A binder for this site on a DUF3828 domain-containing protein from Enterobacteriaceae faced a surface of mixed chemistry. Acidic side chains and loop backbone, which need polar partners, lay among aromatic and aliphatic groups that favor being covered. The binding effects described here were predicted by a model, as were the structures, and none is an experimental finding.

The target sequence: MKTSIIMSLLFSASAFAQPDMTASHEPQQAARHFNEWYIQQVTAGKFPITDSNEIDKYVTADSLNELRHAQDPRYADEEFYDADFFLKAQDTGEDWLQNVTVVSAEYDPVCTNVYIAFGKKEEHIIIDCMVRENGIWKVKSVARQLAIRPYESRK

The starting 64-residue minibinder: MTLEEVIERLFSYFSRSPKYKAVIERYPGYLREKIRELYEESGGRASLRPRFELRKELRELARQ

Folding the sequences together gives this model.
Amino acid sequence: MKTSIIMSLLFSASAFAQPDMTASHEPQQAARHFNEWYIQQVTAGKFPITDSNEIDKYVTADSLNELRHAQDPRYADEEFYDADFFLKAQDTGEDWLQNVTVVSAEYDPVCTNVYIAFGKKEEHIIIDCMVRENGIWKVKSVARQLAIRPYESRK
Amino acid sequence: MTLEEVIERLFSYFSRSPKYKAVIERYPGYLREKIRELYEESGGRASLRPRFELRKELRELARQ
Repeated sequence: MKTSIIMSLLFSASAFAQPDMTASHEPQQAARHFNEWYIQQVTAGKFPITDSNEIDKYVTADSLNELRHAQDPRYADEEFYDADFFLKAQDTGEDWLQNVTVVSAEYDPVCTNVYIAFGKKEEHIIIDCMVRENGIWKVKSVARQLAIRPYESRK
Repeated sequence: MTLEEVIERLFSYFSRSPKYKAVIERYPGYLREKIRELYEESGGRASLRPRFELRKELRELARQ
């Protein structure tokens, strides 16, 4: 049936393309999609920063180059991250893969800061600094949302 | 991933450093046992923790 091919053009595109790319919240969707993909990769035992070119679609070239150098074992004495740069954690939570939630977004002159919670309880929140690189929203940097007084709250 | 696959991946990754390669060659049984313990603590799931804990162990052993 020719209509299903036309419908495949229309309803396939409308079903899959619209939620991510046509909304006014493109950086929020890009950040959420990256984190879902990244969590899937690391829970499958992969090291996407050093073992994948697919991450180039999501992270700025400059940041990725710095991370690849920092996580290269040949430079083991130069820099050491004691948690995953993107997740801000030493491991994934059991329910993170199915629970990546955009909490809010804030613009500043450097980037659009997208707050993303991992897990159903939304207790692990990271902040993706999203920028456009060649027209594509990408992660430039990541911070963990900390308690008001982190040293006191960690006692 | 199976335990043996995790061990092979981690050893291959860290052996890119001559310093860590020497440590792995000196203490392979000890390091395999450390990875096994971490793998089982995760319930056999692939996770980030064996990578971070192995790096800490390699750094400490290399300083000796």

In the starting model, the binder's helices 1 and 2 met target Phe47, Asp51, Pro73 and Asp77. Helix 4 and the loop before it lay against target Val42 and the stretch from Phe80 to Glu94. Every mutation was made in the binder, and each design was compared with the parent sequence, meaning the best one so far.

The first design combined Arg16Pro in helix 1, Ala46Leu in the loop and Leu48Tyr in helix 4. Arg16 had formed a salt bridge with target Asp51, Ala46 had grazed target residues 42 to 45, and Leu48 had rested on target Val42, Asp84 and Asp91. The set was expected to hurt and was dropped. No reliable binding arrangement emerged. Proline can disrupt a helix and the other replacements add bulk, but their effects could not be separated.

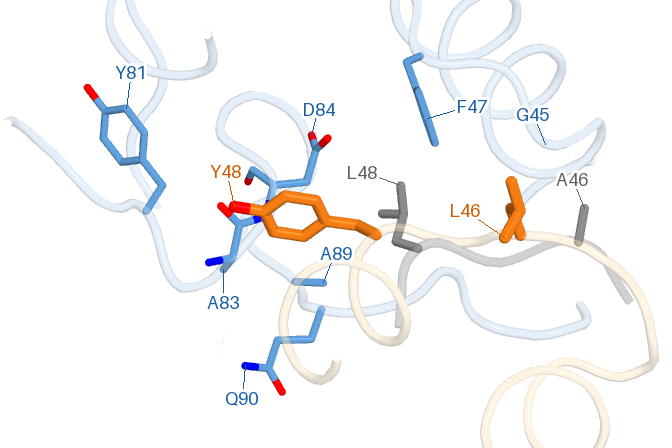
Leu48Tyr and Ala46Leu overlaid on the parent pose near target Gly45, Phe47 and Asp84, with old side chains gray, new ones orange and target residues blue. Throughout, dashed lines are the polar contacts of just the one model drawn; the description keeps to bonds found in a majority of the models.

Tyr13Leu replaced a helix 1 residue that hydrogen-bonded to the backbone of target Gln71 and lay against Pro73. Predicted affinity was about unchanged, and the parent sequence stayed. The binder docked differently, however, with Leu13 on target Phe80 and Asp82, so the tie did not show that leucine could do tyrosine's job.

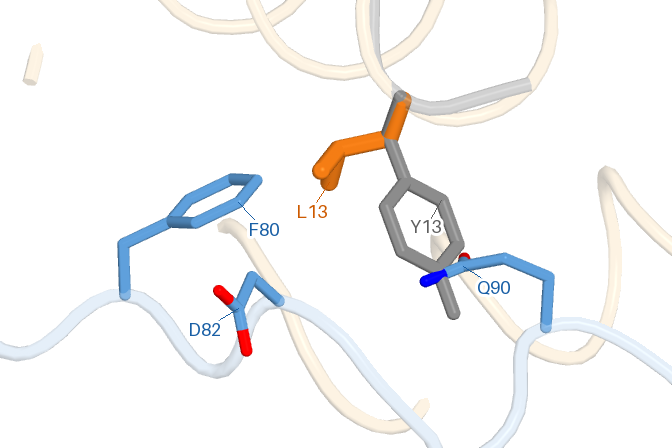
Tyr13Leu near target Phe80 and Asp82, with the old binder superposed on the new pose.

Tyr13Phe, Arg16Gln and Lys19Asp came next, altering the hydrogen bond to target Gln71, the salt bridge to Asp51 and, from helix 2, a salt bridge to Asp77. This was a poorer predicted binder, with no dependable placement, and it was set aside. Losing the hydroxyl and turning the charge more negative beside an acidic surface may both have contributed.

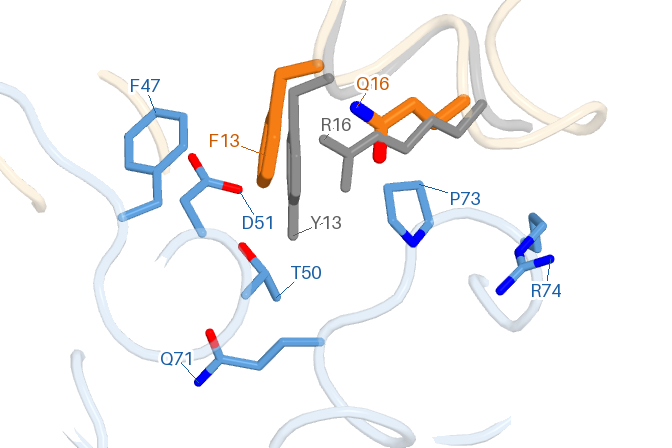
Tyr13Phe and Arg16Gln overlaid on the parent pose near target Asp51, Gln71 and Pro73.

Another design joined Tyr13Gln to Arg49Asp and Phe52Tyr in helix 4. Tyr13 had touched target Gln71 and Pro73, Arg49 had lain against target Asp91 while making a backbone-to-backbone hydrogen bond with Gln90, and Phe52 had covered target Ala83, Asp84 and Gln90. The variant was predicted to bind more weakly and was not kept. Its position was uncertain. Repulsion between Asp49 and target Asp91 was one possible cause among several.

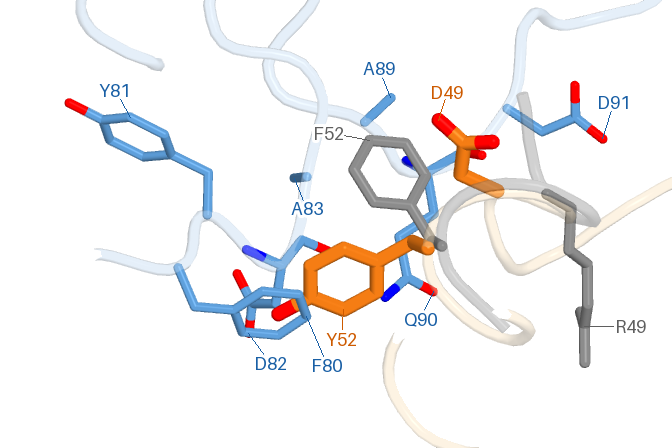
Phe52Tyr and Arg49Asp overlaid on the parent pose near target Ala83, Gln90 and Asp91.

Val6Ala in helix 1 was tried with Arg51Leu and Arg55Leu in helix 4. Val6 had no persistent partner, while Arg51 leaned on target Phe47 and Arg55 on target Phe80. Together they were predicted to destabilize the complex, and the parent sequence stood. The model found no convincing fit. Leucine lacks arginine's reach and charge, but no single mutation could be blamed.

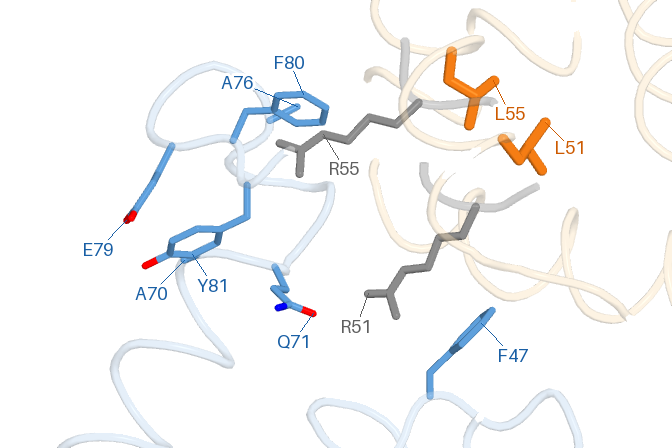
Arg55Leu and Arg51Leu overlaid on the parent pose near target Phe47 and Phe80.

Arg16Ala removed the helix 1 salt bridge to target Asp51. It was expected neither to help nor to hurt, and was not adopted. Ala16 touched target Pro73, binder Met1 picked up target Ala44, and binder Arg9 lost a hydrogen bond to the backbone of target Gly45. The salt bridge appeared dispensable, as exposed ion pairs often are.

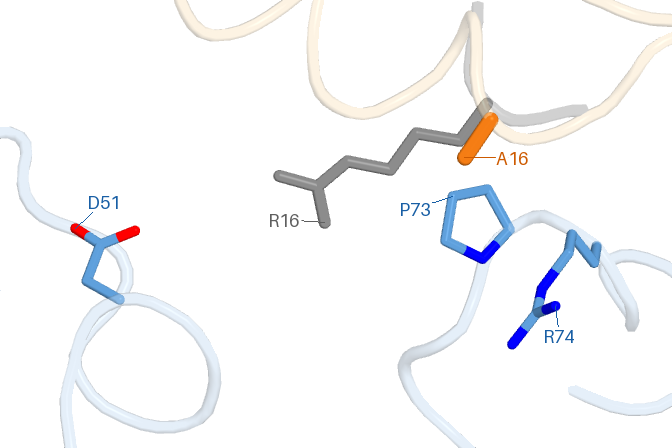
Arg16Ala near target Asp51, Pro73 and Arg74.

Arg16Tyr exchanged the same partner of target Asp51 for an aromatic ring. Predicted affinity fell, and the mutation was discarded. No trustworthy pose remained. Since alanine had been tolerated, the rigid ring was a likelier problem than the missing charge.

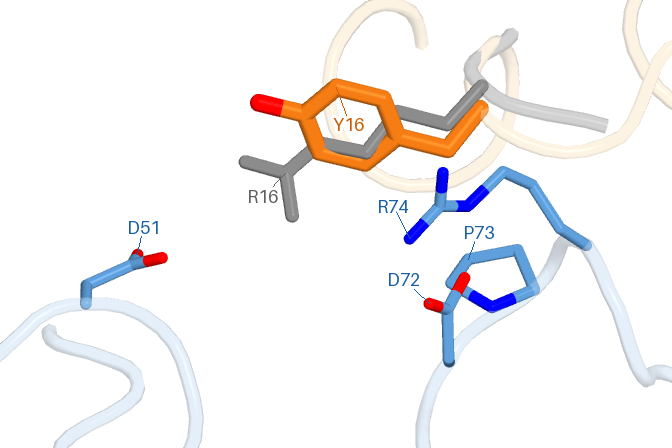
Arg16Tyr overlaid on the parent pose near target Asp51, Asp72 and Pro73.

Arg51Ser shortened the helix 4 side chain that rested on target Phe47. This design was predicted to bind more weakly and went no further. The model could not place it with confidence. Serine was probably too short to cover the ring, which arginine can do with its long chain and flat, charged tip.

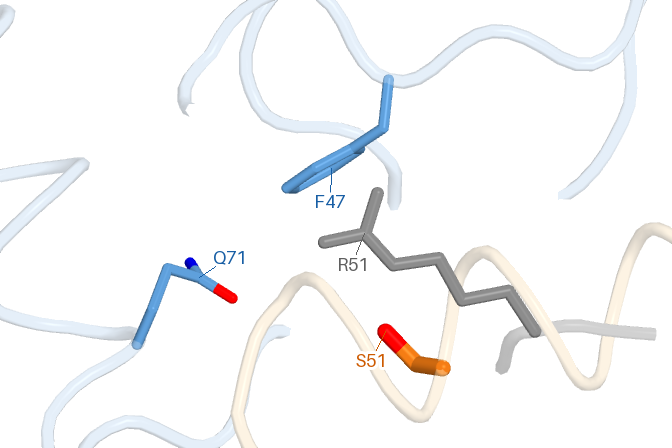
Arg51Ser near target Phe47 and Gln71.

Lys19Arg altered the helix 2 residue paired with target Asp77. Predicted affinity held roughly level, so the parent sequence remained. Arg19 made the same salt bridge, suggesting that either positive side chain would serve.

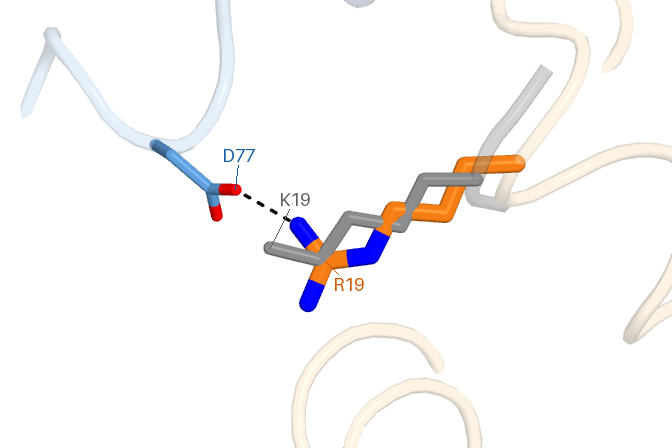
Lys19Arg beside target Asp77.

Glu37Arg reversed a charge in helix 3, at a position with no lasting target contact. The mutation was predicted to stabilize the complex and entered the parent sequence. Arg37 made no steady contact either, and binder Phe52 lost touch with target Gln90, so the contacts did not explain the gain. Longer-range attraction to the acidic site was one possibility.

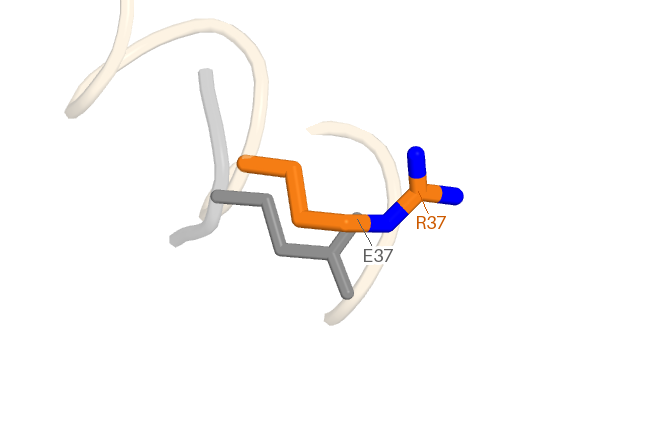
Glu37Arg, with no target residue near enough to be drawn.

Tyr20Lys replaced a helix 2 ring that lay on target Pro73 and Ala76. Predicted affinity fell sharply, and tyrosine was retained. The variant had no well-defined pose. Aromatic rings stack well against proline, and a flexible, charged lysine probably could not supply that flat surface.

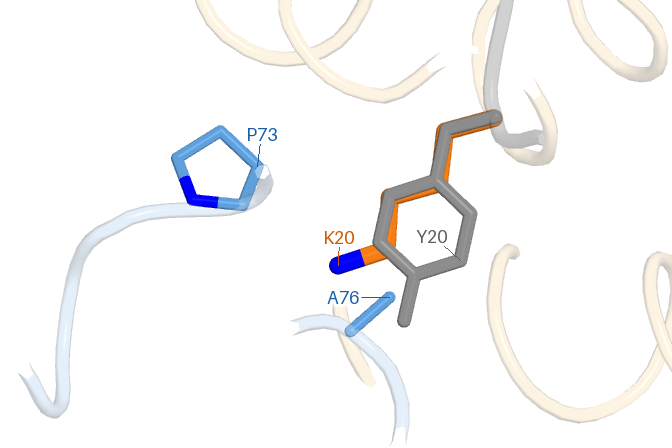
Tyr20Lys overlaid on the parent pose near target Pro73 and Ala76.

Arg45Ile in the loop was combined with Arg51Lys and Arg55Ile in helix 4. Arg45 had touched target Glu94 and hydrogen-bonded to the backbone of Thr92. Arg51 had covered target Phe47 and bonded to Thr50, while Arg55 had rested on target Phe80 and bonded to the backbone of Ala70. This design was predicted to bind far more tightly and became the parent sequence.

Ile45 now sat on target Ala44 and Gly45, whereas Lys51 and Ile55 had no steady partners. Binder Val6 gained target Gly45 and Phe47, and binder Met1 moved from target Gly45 to Lys46. Binder Tyr20 let go of target Ala76, as binder Leu48 did of target Phe47. Closer nonpolar packing around target residues 44 to 47 may have driven the gain, though no one mutation could be credited.

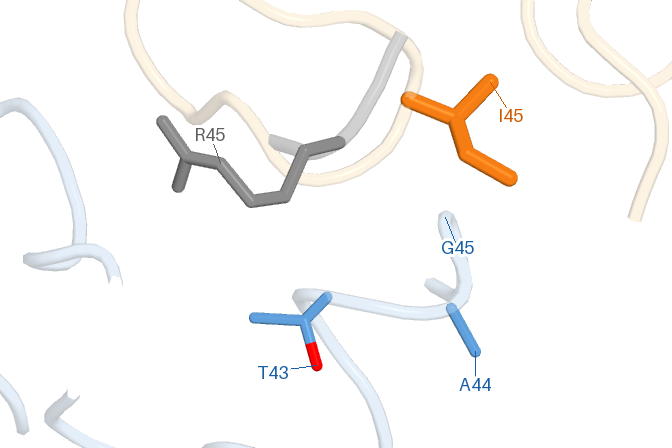
Arg45Ile near target Thr43, Ala44 and Gly45, with the old binder superposed on the new pose.

Tyr20Lys was then tried in this background, where the tyrosine lay on target Pro73 and hydrogen-bonded to Asp77. The result was a much poorer predicted binder, which was rejected. It could not be docked reliably. Although lysine could in principle pair with Asp77, charge apparently did not make up for the ring.

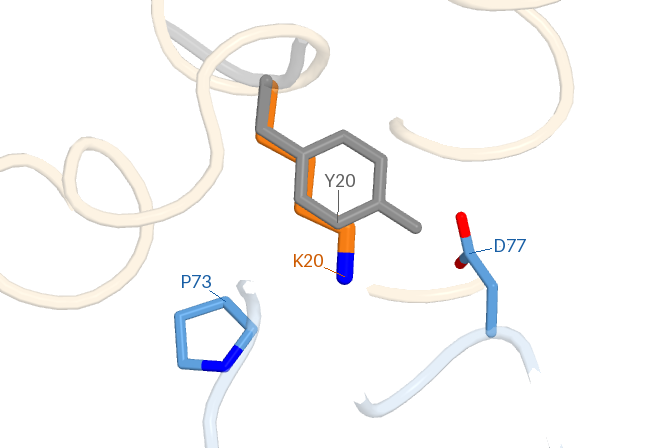
Tyr20Lys overlaid on the parent pose near target Pro73 and Asp77.

Leu10Phe enlarged a helix 1 residue in contact with target Phe47. It was predicted to destabilize the complex severely, so leucine stayed. No credible arrangement was found. Two aromatic rings can pair favorably, but this space probably had no room for a second.

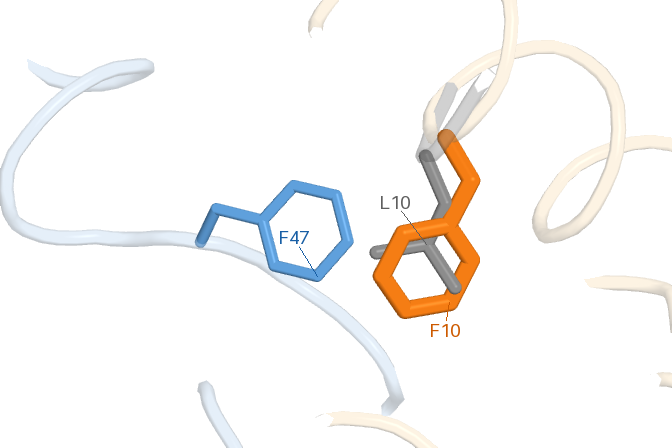
Leu10Phe beside target Phe47.

Leu48His changed a helix 4 residue that nestled against target Val42, Gln90, Asp91 and Thr92, with its backbone hydrogen-bonded to Asp91. The mutation was expected to hurt greatly and was dropped. The pose became uncertain. A polar, flat ring likely fitted poorly where a branched hydrocarbon had been, which was consistent with the earlier design containing Tyr48.

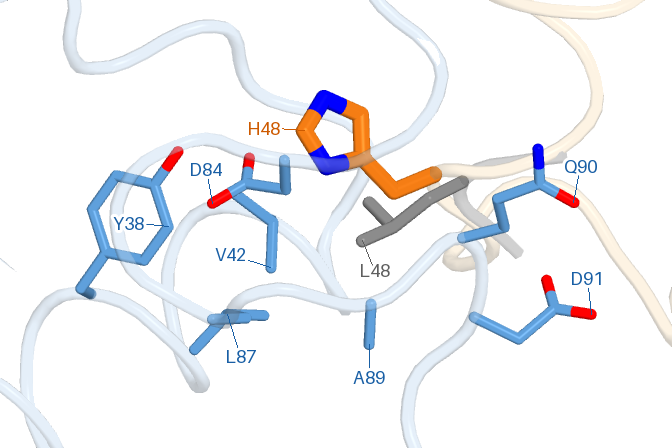
Leu48His overlaid on the parent pose near target Val42, Gln90 and Asp91.

Ile45Leu swapped the loop residue on target Ala44 and Gly45 for its isomer. Predicted affinity fell, and isoleucine was kept. Leu45 only brushed target residues 42 to 45. Branching close to the backbone apparently let isoleucine meet this patch more closely, so shape mattered as well as hydrophobicity.

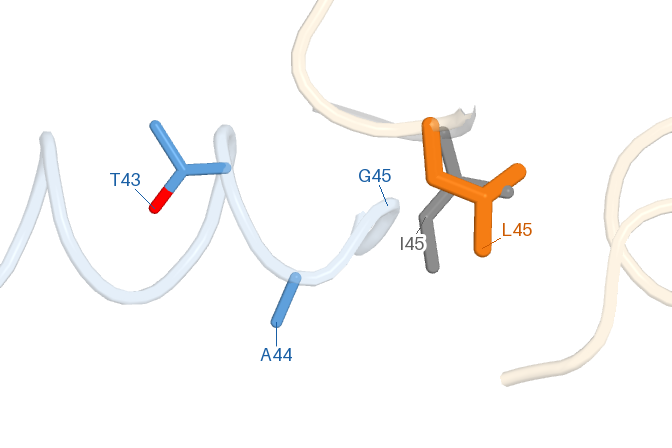
Ile45Leu near target Thr43, Ala44 and Gly45.

Ala46Leu, now on its own, enlarged the neighboring loop residue, which touched target Thr43. The design was predicted to bind much more weakly and was abandoned. It found no settled position. The loop probably ran too near the target to accept leucine, which may also have affected the first design.

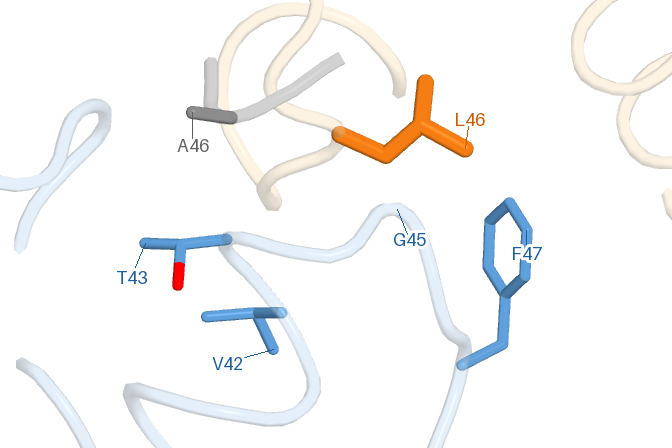
Ala46Leu overlaid on the parent pose near target Val42, Thr43 and Gly45.

Lys56Trp put a large ring at a helix 4 position with no regular target contact. Predicted affinity fell steeply, leaving the parent sequence unchanged. Trp56 found no steady partner, and the binder shifted, separating its Met1 from target Lys46 and its Val6 from target Gly45 and Phe47. Those losses may account for the drop, though the contacts did not reveal why the binder moved.

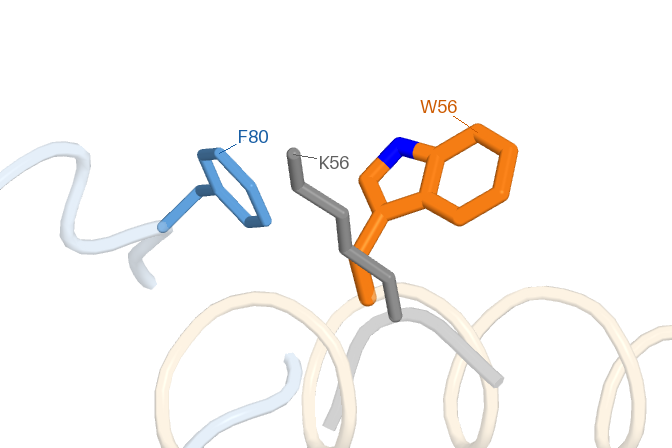
Lys56Trp near target Phe80.

Lys51Arg restored the original helix 4 residue where lysine had made no lasting contact. It was predicted to stabilize the complex and was carried forward. Arg51 lay on target Phe47 and hydrogen-bonded to the backbone of Lys46, while binder Leu48 lost target Thr92. Lysine has the same charge, so arginine's flat, hydrogen-bonding guanidinium group was the likely advantage. The earlier triple mutant had therefore probably gained in spite of Arg51Lys.

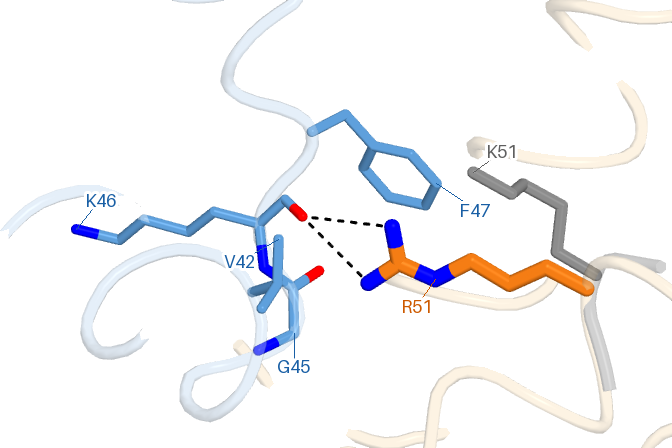
Lys51Arg near target Lys46 and Phe47.

That design was the best overall. It differed from the start by Glu37Arg, Arg45Ile and Arg55Ile, had a confidently modelled interface, and was predicted to bind far more tightly.

Its sequence: MTLEEVIERLFSYFSRSPKYKAVIERYPGYLREKIRRLYEESGGIASLRPRFELIKELRELARQ

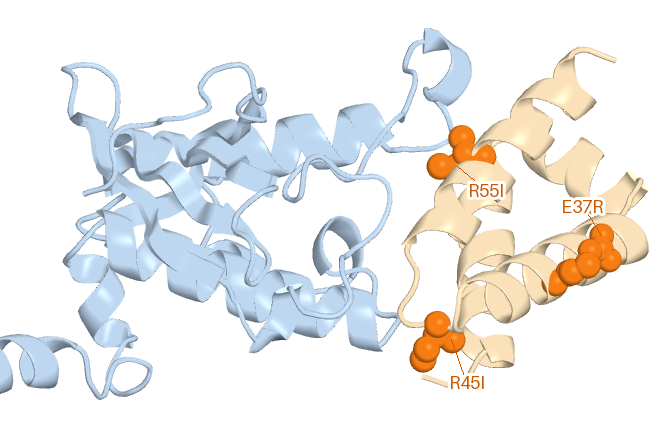
The final complex, with the target pale blue, the binder pale orange and the side chains that differ from the start shown as orange spheres.

The predictions favored a binder that surrounded target Phe47 with well-fitted side chains, using Met1, Val6, Arg9, Leu10 and Arg51. Position 10 preferred leucine to phenylalanine, and position 51 preferred arginine to lysine or serine. Against target residues 42 to 45, the models favored β-branched Ile45, small Ala46 and aliphatic Leu48. Target Pro73 was covered by binder Tyr13, Phe14 and Tyr20, with the ring at position 20 mattering in both backgrounds. Binder Phe52 and Ile55 met target Tyr81, although the isoleucine was never tested alone.

Polar contacts completed the modelled interface. Binder Ser47 and the backbone of residues 48 and 49 hydrogen-bonded to target Asp91 and Gln90, while binder Arg9, Arg16 and Lys19 paired with target Asp51, Asp72 and Asp77, respectively. Position 19 accepted either lysine or arginine, position 16 tolerated alanine in the starting background, and arginine was favored over glutamate at position 37, away from the interface. The predictions argued against extra bulk at positions 10, 46 and 56, tyrosine at 16, a polar ring at 48, and trading the ring at 20 for a charge.